# Side-chain substitutions in an antibody Fv against UPF0291 protein TherJR_2372

The target is UPF0291 protein TherJR_2372 from Bacillota, possibly a single domain of it.

Target sequence: MIDRDLIDRINYLAWKKKQEGLTAEEAEEQKKLRDIYLRNIRQQVKASLDALKQAQQGQHKNKEHGHGCNCHHCKN

Starting Fv, numbered sequentially along the heavy (H:) and light (L:) chains: VH: EVQLQQSGAELVKPGASVKISCKASGYTFTDYYMNWVKQSRGKSLEWIGYITPDNGGTNYNQRFKGKATLTVDKSSSTAYIQLNSLTSEDSAVYYCARSERRGSGVMDYWGQGTSVTVSS VL: DIVMTQTTSSLSASLGDRVTISCRASQDIIDLLNWYQQKPDGTVKLLLYYTDLLQSGVPSRFSGSGSGTDYSLTISNLEPEDIATYYCQQVFSSPRTFGGGTKLEIK

Structure prediction before any mutation:
Amino acid sequence: MIDRDLIDRINYLAWKKKQEGLTAEEAEEQKKLRDIYLRNIRQQVKASLDALKQAQQGQHKNKEHGHGCNCHHCKN
Amino acid sequence: EVQLQQSGAELVKPGASVKISCKASGYTFTDYYMNWVKQSRGKSLEWIGYITPDNGGTNYNQRFKGKATLTVDKSSSTAYIQLNSLTSEDSAVYYCARSERRGSGVMDYWGQGTSVTVSS
Amino acid sequence: DIVMTQTTSSLSASLGDRVTISCRASQDIIDLLNWYQQKPDGTVKLLLYYTDLLQSGVPSRFSGSGSGTDYSLTISNLEPEDIATYYCQQVFSSPRTFGGGTKLEIK
Repeated sequence: MIDRDLIDRINYLAWKKKQEGLTAEEAEEQKKLRDIYLRNIRQQVKASLDALKQAQQGQHKNKEHGHGCNCHHCKN
Repeated sequence: EVQLQQSGAELVKPGASVKISCKASGYTFTDYYMNWVKQSRGKSLEWIGYITPDNGGTNYNQRFKGKATLTVDKSSSTAYIQLNSLTSEDSAVYYCARSERRGSGVMDYWGQGTSVTVSS
Repeated sequence: DIVMTQTTSSLSASLGDRVTISCRASQDIIDLLNWYQQKPDGTVKLLLYYTDLLQSGVPSRFSGSGSGTDYSLTISNLEPEDIATYYCQQVFSSPRTFGGGTKLEIK
């Protein structure tokens, strides 16, 4: 799990930009941290979607072969 | 001209306690976290924890809970680490290092280090 | 805890060389990695943060790269003042952990 301190930094830079603007260094940091945070979120979403696909595949596979697996995590 | 000036070297006996100071100047003390880092001879750096000088909040590496206590004196812009129940394994250089209050984890200025030698 | 590994503990190079120092994390740290320089007298300076952002006042011959678990510090055109030990540090999660260091010596 990403450190809460990183999230606090992202929020602070967004707030400061609105209040007084950012220095060139702060703007570069903000861009980098936003890119890092977005990649982290995309990885988490992908992992969640992959888990749902595996649960759906396991549920569908078990229903066809009568294995008794009963996973209700995904409609697809 | 950010400066972190640490107190001098300590030679202490096993079982004793020591308190190291780190005086900050050249910036607003309460705007930055103060970290402490241990370096044993021939070994890597270990992060001990940080203190938030504005409210005294701390975040410790679990390995150092009970060994280290972090405090601040806002009126003198000074951070402290107290090390208790010293053994030879506590012999090391101890650094203070500031990082941005709002969470970057980036230690941009370091003190000069304080050598602690625990002799039996 | 995230283990940071610098497999090369000591490295020798000539003045003017290009030197690369490696750092590996035990898990994905999504570029949340800093580099520090410790001179022989014990003074410590931040070089780079978040993999590739150069700290103010650090010469541009220092650069960083990497992603995921594998990161590198590169020093181009090695100079005498670059004699030091170089440490990586992850800031993805607590406790913030350091690599074992790579000591750089000039032949």

All structures and binding effects described here are computational predictions, not experimental measurements.

## H:R102→D

H:R102, in CDR-H3, packs against target Y12 and shares a main-chain hydrogen bond with target R9. The aspartate mutant is predicted to bind more weakly than the incumbent, the best design so far, which at this point is the starting Fv. The complex is too uncertain to assign new contacts. A short carboxylate probably cannot cover the tyrosine ring as arginine does.

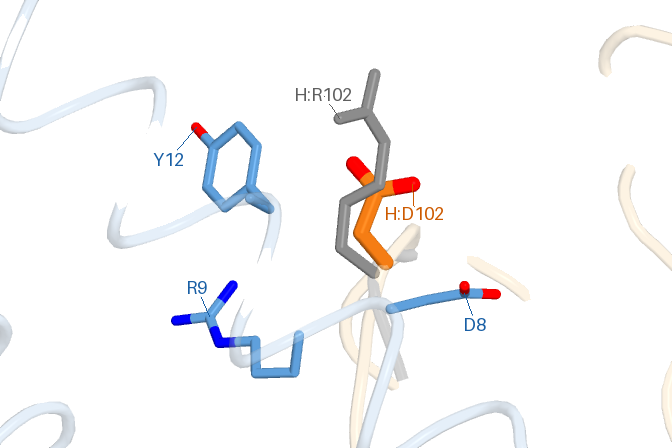
H:R102→D near target D8, R9 and Y12, with the old side chain in gray, the new one in orange and target residues in blue. Throughout, dashed lines are the polar contacts of just the one model drawn; the description keeps to bonds found in a majority of the models.

## L:D31→L + L:L53→G

L:D31, in CDR-L1, forms salt bridges with target K32 and R39 and rests against I36. L:L53, in CDR-L2, lies against target E28 and K32. With both substitutions in place, the binder is expected to underperform the incumbent. No reliable binding geometry emerges. Leucine cannot pair with positive charges and glycine has no side chain to pack, so either substitution could be responsible.

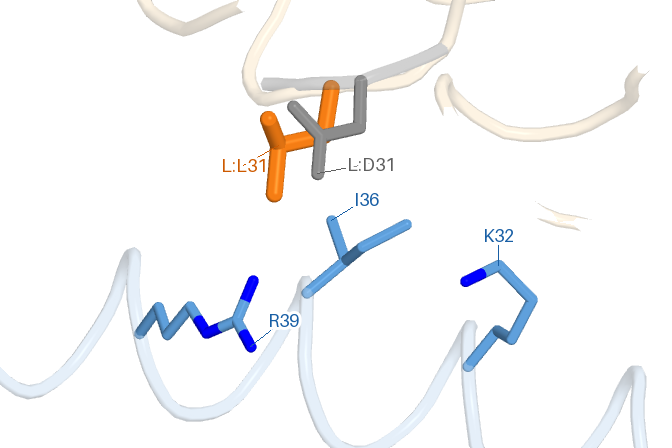
L:D31→L with target K32, I36 and R39.

## H:R102→N + L:Y50→D

This mutant replaces H:R102, the partner of target R9 and Y12, together with L:Y50, whose ring in CDR-L2 lies across target E29, K32 and L33. It is predicted to associate with the target far less readily than the incumbent does. Its placement is unresolved. Aspartate at L:50 would remove a broad packing surface and bring negative charge near E29, which may add to the cost of losing the arginine.

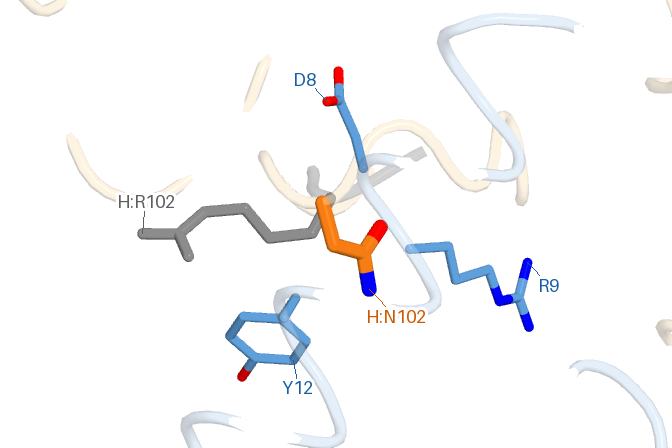
H:R102→N with target D8, R9 and Y12.

## L:S93→Y

L:S93, in CDR-L3, only grazes target M1 and D3. The computed verdict on tyrosine here is detrimental. The new ring packs on target M1 and I2, while L:S94 gains a main-chain hydrogen bond to M1 and packs on D3. However, L:F92 trades M1 for target L6, and L:L32 loses I2. The bulky residue seems to rearrange the target's N-terminus, and the added contacts apparently fail to repay the disturbance.

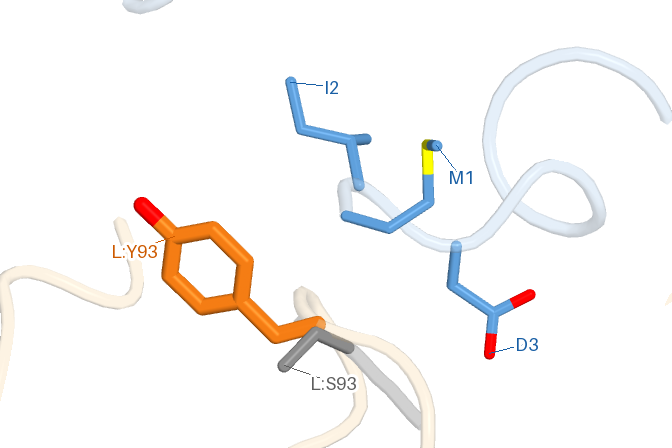
L:S93→Y with target M1, I2 and D3.

## L:V91→I

L:V91, also in CDR-L3, makes only marginal contact with target D3. When it becomes isoleucine, predicted binding goes up, and the mutant becomes the incumbent. Isoleucine is just as distant a partner for D3, and H:E100 stops packing on target R9, so the contacts do not explain the gain. The extra carbon may improve packing within the Fv.

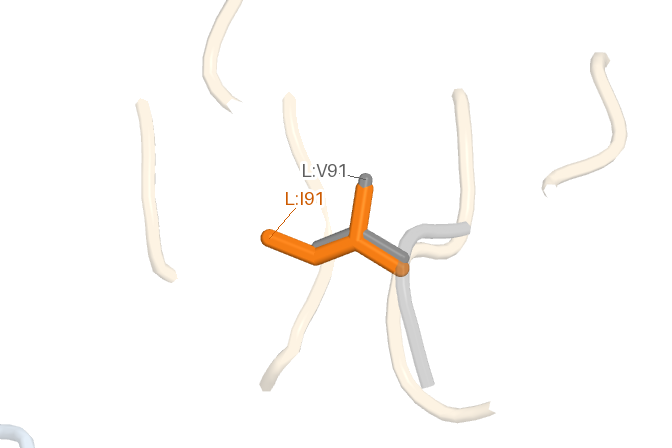
L:V91→I, with no target residue near enough to be drawn.

## L:D28→S

L:D28, in CDR-L1, makes a hydrogen bond to target Q43. Predicted affinity after substitution with serine is essentially unchanged, and the incumbent is retained. Serine scarcely reaches Q43. The original bond probably contributes little, as is common for exposed polar groups that water can satisfy equally well.

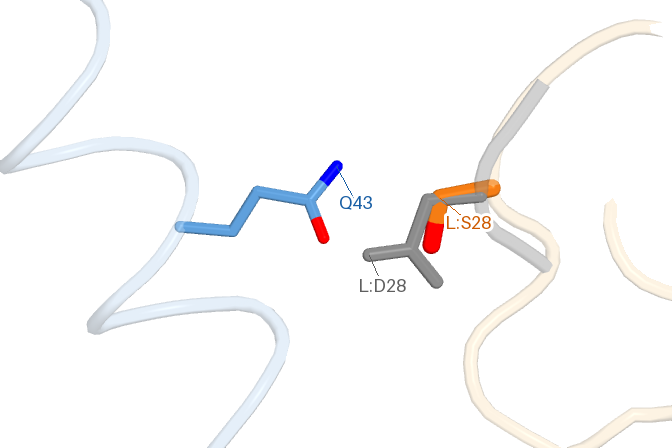
L:D28→S with target Q43.

## L:D28→N + L:Y50→S

Here L:D28, the partner of Q43, changes along with L:Y50, which in the incumbent hydrogen-bonds to target E29 and packs on E29, K32 and L33. This mutant is predicted to bind far more weakly than the incumbent. Its contacts cannot be modelled with confidence. Because L:28 tolerates serine and both mutants lacking L:Y50 fare very poorly, loss of the ring is the likelier cause, although neither mutant isolates it.

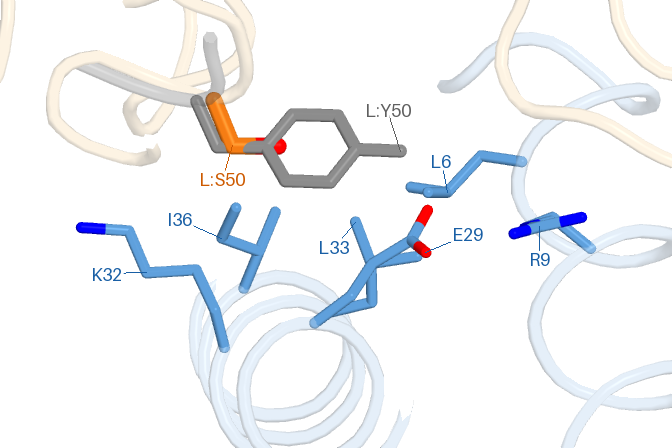
L:Y50→S with target L6, R9, E29, K32, L33 and I36.

## L:I30→Y

L:I30, in CDR-L1, sits against I36, R39 and N40 on a target helix. With tyrosine in its place, the binder roughly matches the incumbent in predicted binding, and the substitution is not kept. The ring packs only on R39. The L:D28 bond to Q43, the L:D31 salt bridge to K32 and the packing of H:S104 on R9 disappear, while L:Y50 and L:S93 gain hydrogen bonds involving the backbone at target K32 and M1, respectively. These changes appear to cancel.

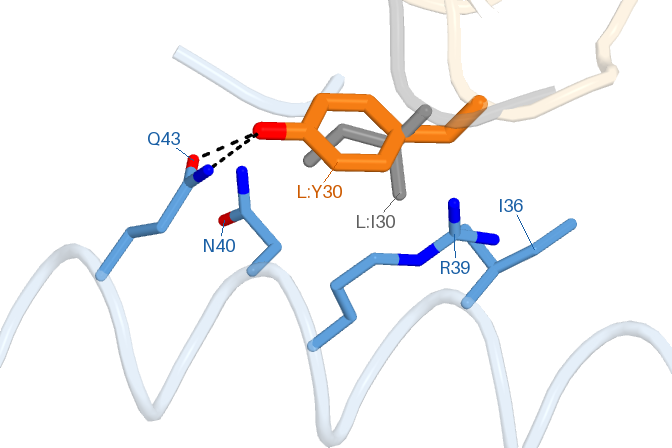
L:I30→Y with target I36, R39, N40 and Q43.

## L:L32→G + L:S94→I

L:L32, in CDR-L1, fits against a hydrophobic patch formed by target I2, L6 and I36, whereas L:S94, in CDR-L3, just brushes D3. The double mutant is expected to associate less readily than the incumbent. Glycine makes no lasting contact, and isoleucine only skims target D3 and D5. New packing of H:E100 on R9 and L:Y50 on I36 does not compensate. Uncovering the hydrophobic patch is a plausible cause, though placing isoleucine near carboxylates may contribute.

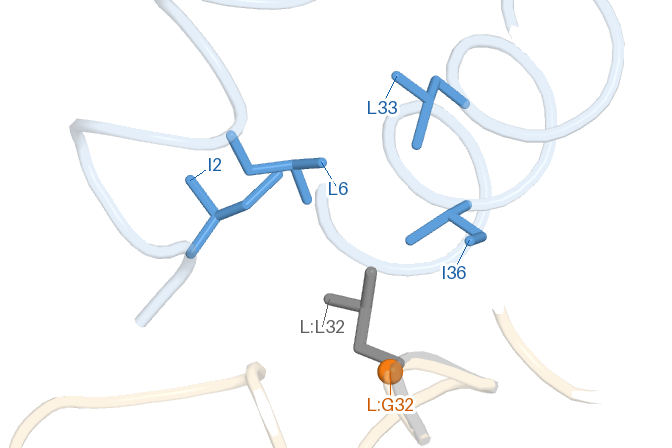
L:L32→G with target I2, L6, L33 and I36.

## L:D31→E

L:D31 bridges target K32 and R39 and also packs on I36. Lengthening it to glutamate proves inconsequential in the prediction, so aspartate stays. Glutamate preserves the salt bridges but no longer packs on I36. Together with the leucine-containing double mutant, this suggests that negative charge matters more here than exact length.

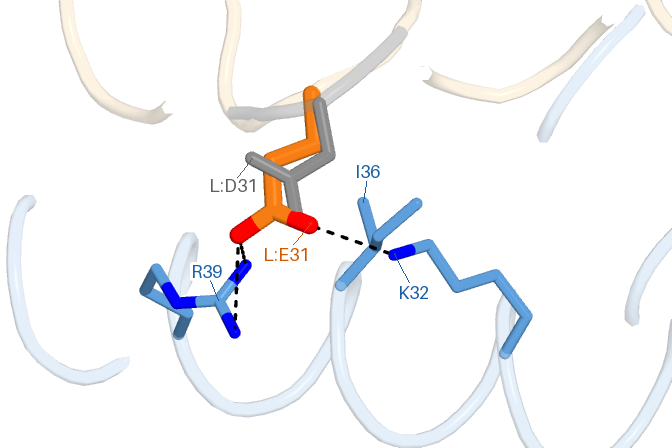
L:D31→E with target K32, I36 and R39.

## H:Y50→L

H:Y50, in CDR-H2, both hydrogen-bonds to target D5 and packs against it. If it is replaced by leucine, predicted binding goes down. Leucine has no persistent contact with the target, and packing is also lost between H:S104 and R9 and between L:L32 and I2. The position probably needs the reach and hydroxyl of tyrosine to engage the carboxylate.

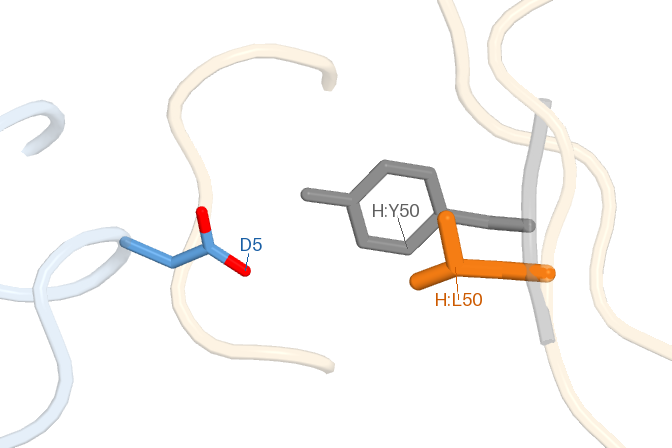
H:Y50→L with target D5.

## L:R96→I

L:R96, in CDR-L3, forms salt bridges with target D3 and D5. Computed affinity after substitution with isoleucine is reduced. The new side chain falls out of contact, and H:Y50, H:S104 and L:L32 lose their packing on D5, R9 and I2, respectively. H:E100, H:R102 and L:I30 gain packing on target R9, D8 and I2, but this apparently cannot replace a positive charge between the aspartates.

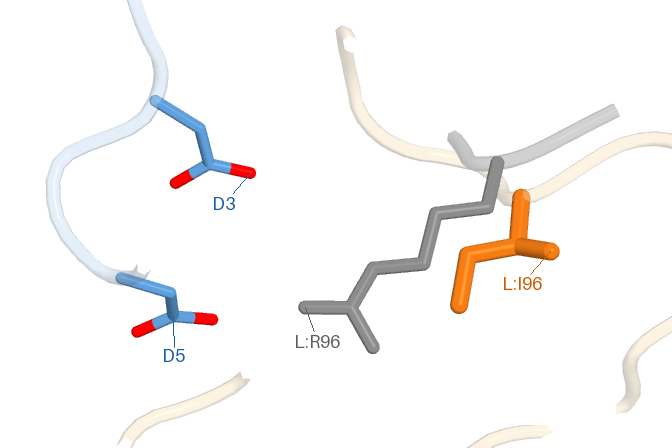
L:R96→I with target D3 and D5.

## H:M107→L + L:L53→F

H:M107, in CDR-H3, has no sustained target contact, while L:L53 packs on target E28 and K32. The double mutant is predicted to bind more strongly than the incumbent and replaces it, carrying L:V91→I forward. H:L107 remains away from the target, L:F53 keeps the same partners, and H:S104 ceases to pack on R9. A phenyl ring may cover the aliphatic stems of E28 and K32 better, or leucine may settle the base of CDR-H3. The contributions cannot be separated.

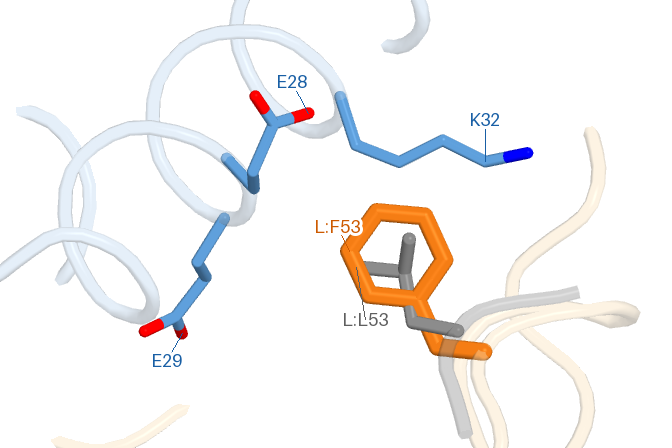
L:L53→F with target E28, E29 and K32.

## H:G103→R

H:G103, in CDR-H3, lies just within reach of target D5 and R9. With arginine here, the binder is predicted to underperform the incumbent. Arginine forms a salt bridge with target E29 but presses against the like-charged R9. H:R102 gains packing on D8 and R9, and H:S104 a backbone hydrogen bond with D5, yet H:Y50 loses D5 altogether and L:I30 loses packing on Q43. Repulsion and the disrupted tyrosine contact probably outweigh the gains.

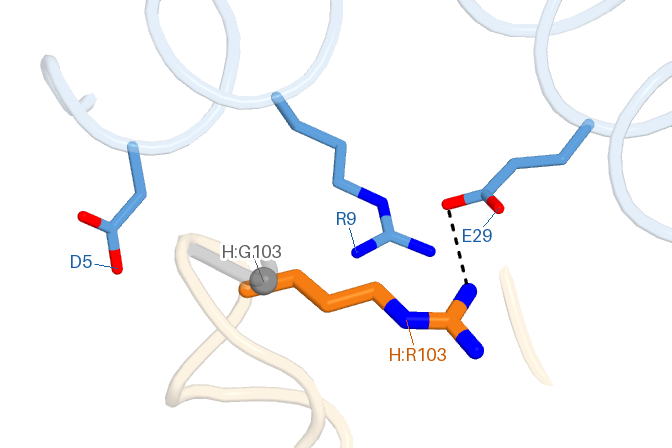
H:G103→R with target D5, R9 and E29.

## H:S99→N

H:S99, near the start of CDR-H3, does not engage the target consistently. The asparagine mutant is predicted to associate more readily than the incumbent and takes its place. Asparagine also makes no stable target contact, so the interface offers no direct explanation. Its amide might help hold the loop in a suitable conformation.

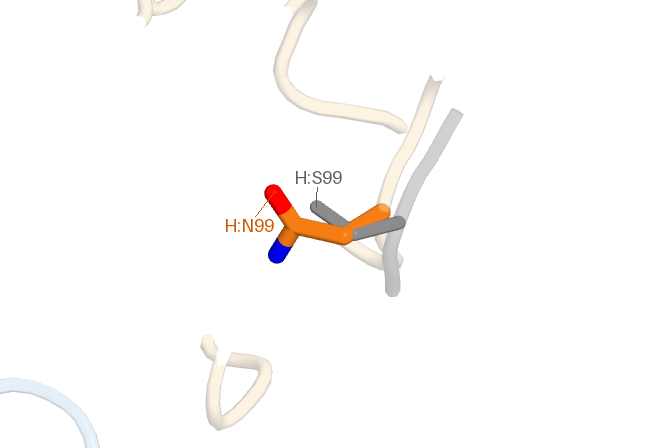
H:S99→N, with no target residue close enough to be shown.

## H:D31→K + H:N55→R

Neither H:D31 in CDR-H1 nor H:N55 in CDR-H2 is in regular contact with the target. Making both basic is computed to be inconsequential, and the pair is not adopted. The new side chains also stay clear of the target, probably too far away for their charge to matter.

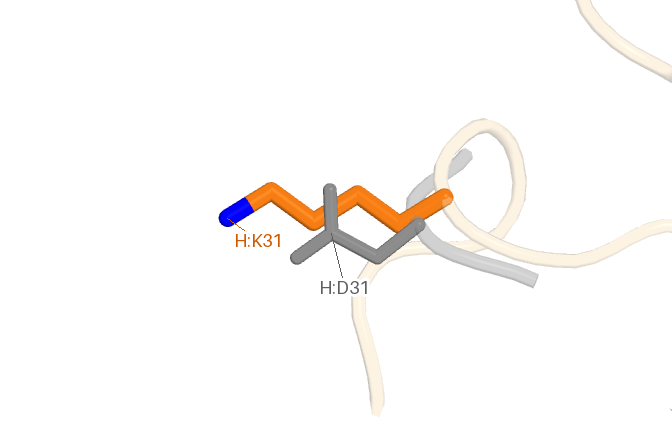
H:D31→K, with no target residue within drawing range.

## H:N55→R

H:N55, which lies outside the contact surface, is now changed alone. When it becomes arginine, predicted binding stays about level, and the incumbent stands. Arginine again finds no target partner. This suggests that the double mutant's result reflects two neutral substitutions rather than opposing effects.

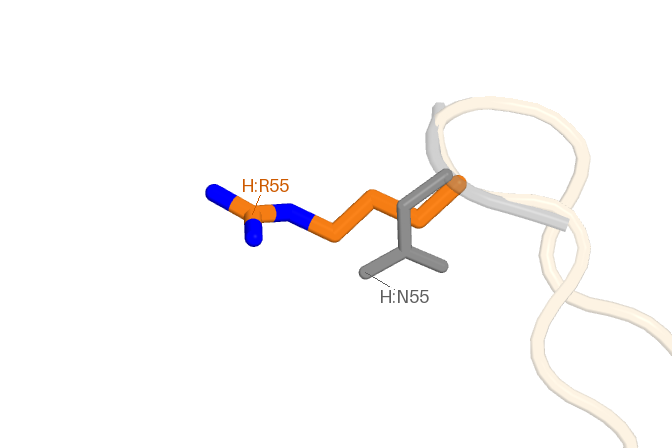
H:N55→R, with no target residue near enough to appear.

## What the target favors in a binder

The best design combines H:S99→N + H:M107→L + L:V91→I + L:L53→F. It is predicted to bind far better than the starting Fv, with moderate confidence in the modelled interface.

Final sequence: VH: EVQLQQSGAELVKPGASVKISCKASGYTFTDYYMNWVKQSRGKSLEWIGYITPDNGGTNYNQRFKGKATLTVDKSSSTAYIQLNSLTSEDSAVYYCARNERRGSGVLDYWGQGTSVTVSS VL: DIVMTQTTSSLSASLGDRVTISCRASQDIIDLLNWYQQKPDGTVKLLLYYTDFLQSGVPSRFSGSGSGTDYSLTISNLEPEDIATYYCQQIFSSPRTFGGGTKLEIK

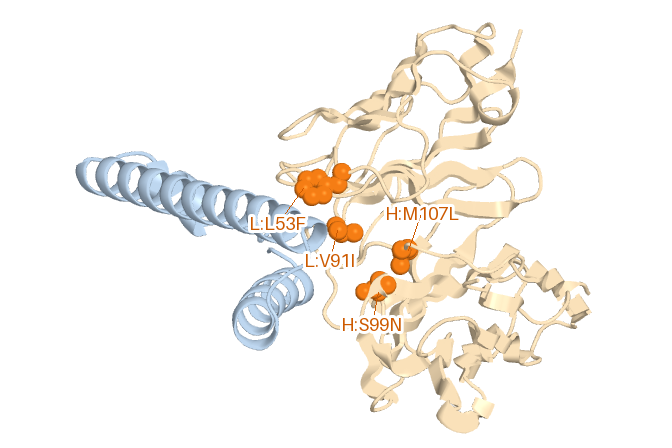
The final complex, with the target in pale blue, the binder in pale orange and the side chains that differ from the start as orange spheres.

The predictions favor complementary charge at two sites. Target D3 and D5 call for a basic residue at L:96, supported by a long hydrogen-bond donor, H:Y50. Target K32 and R39 suit an acid at L:31, either aspartate or glutamate. The final model also pairs L:D52 with K32 and H:E100 with R9, and joins the backbones of L:F92 and D3, although these binder positions are not tested.

Around the charges, the predictions favor large packing surfaces: L:Y50 across target E29, K32 and L33, L:F53 beside it, L:L32 on L6 and I36, and H:R102 on Y12. The evidence for the light-chain positions in this group comes from double mutants and is correspondingly less direct. L:28, L:30, H:31 and H:55 accept at least some substitutions without a clear gain or loss.

The changes to avoid are shrinking the packing residues, replacing charged or hydrogen-bonding partners of D3, D5, K32 and R39 with aliphatic ones, adding bulk at L:93, and placing a positive charge beside R9 at H:103. Extra contacts alone do not ensure better predicted binding. The retained substitutions are modest, and most lie where the binder has little or no target contact, which suggests preserving the main interactions while refining the loops that support them.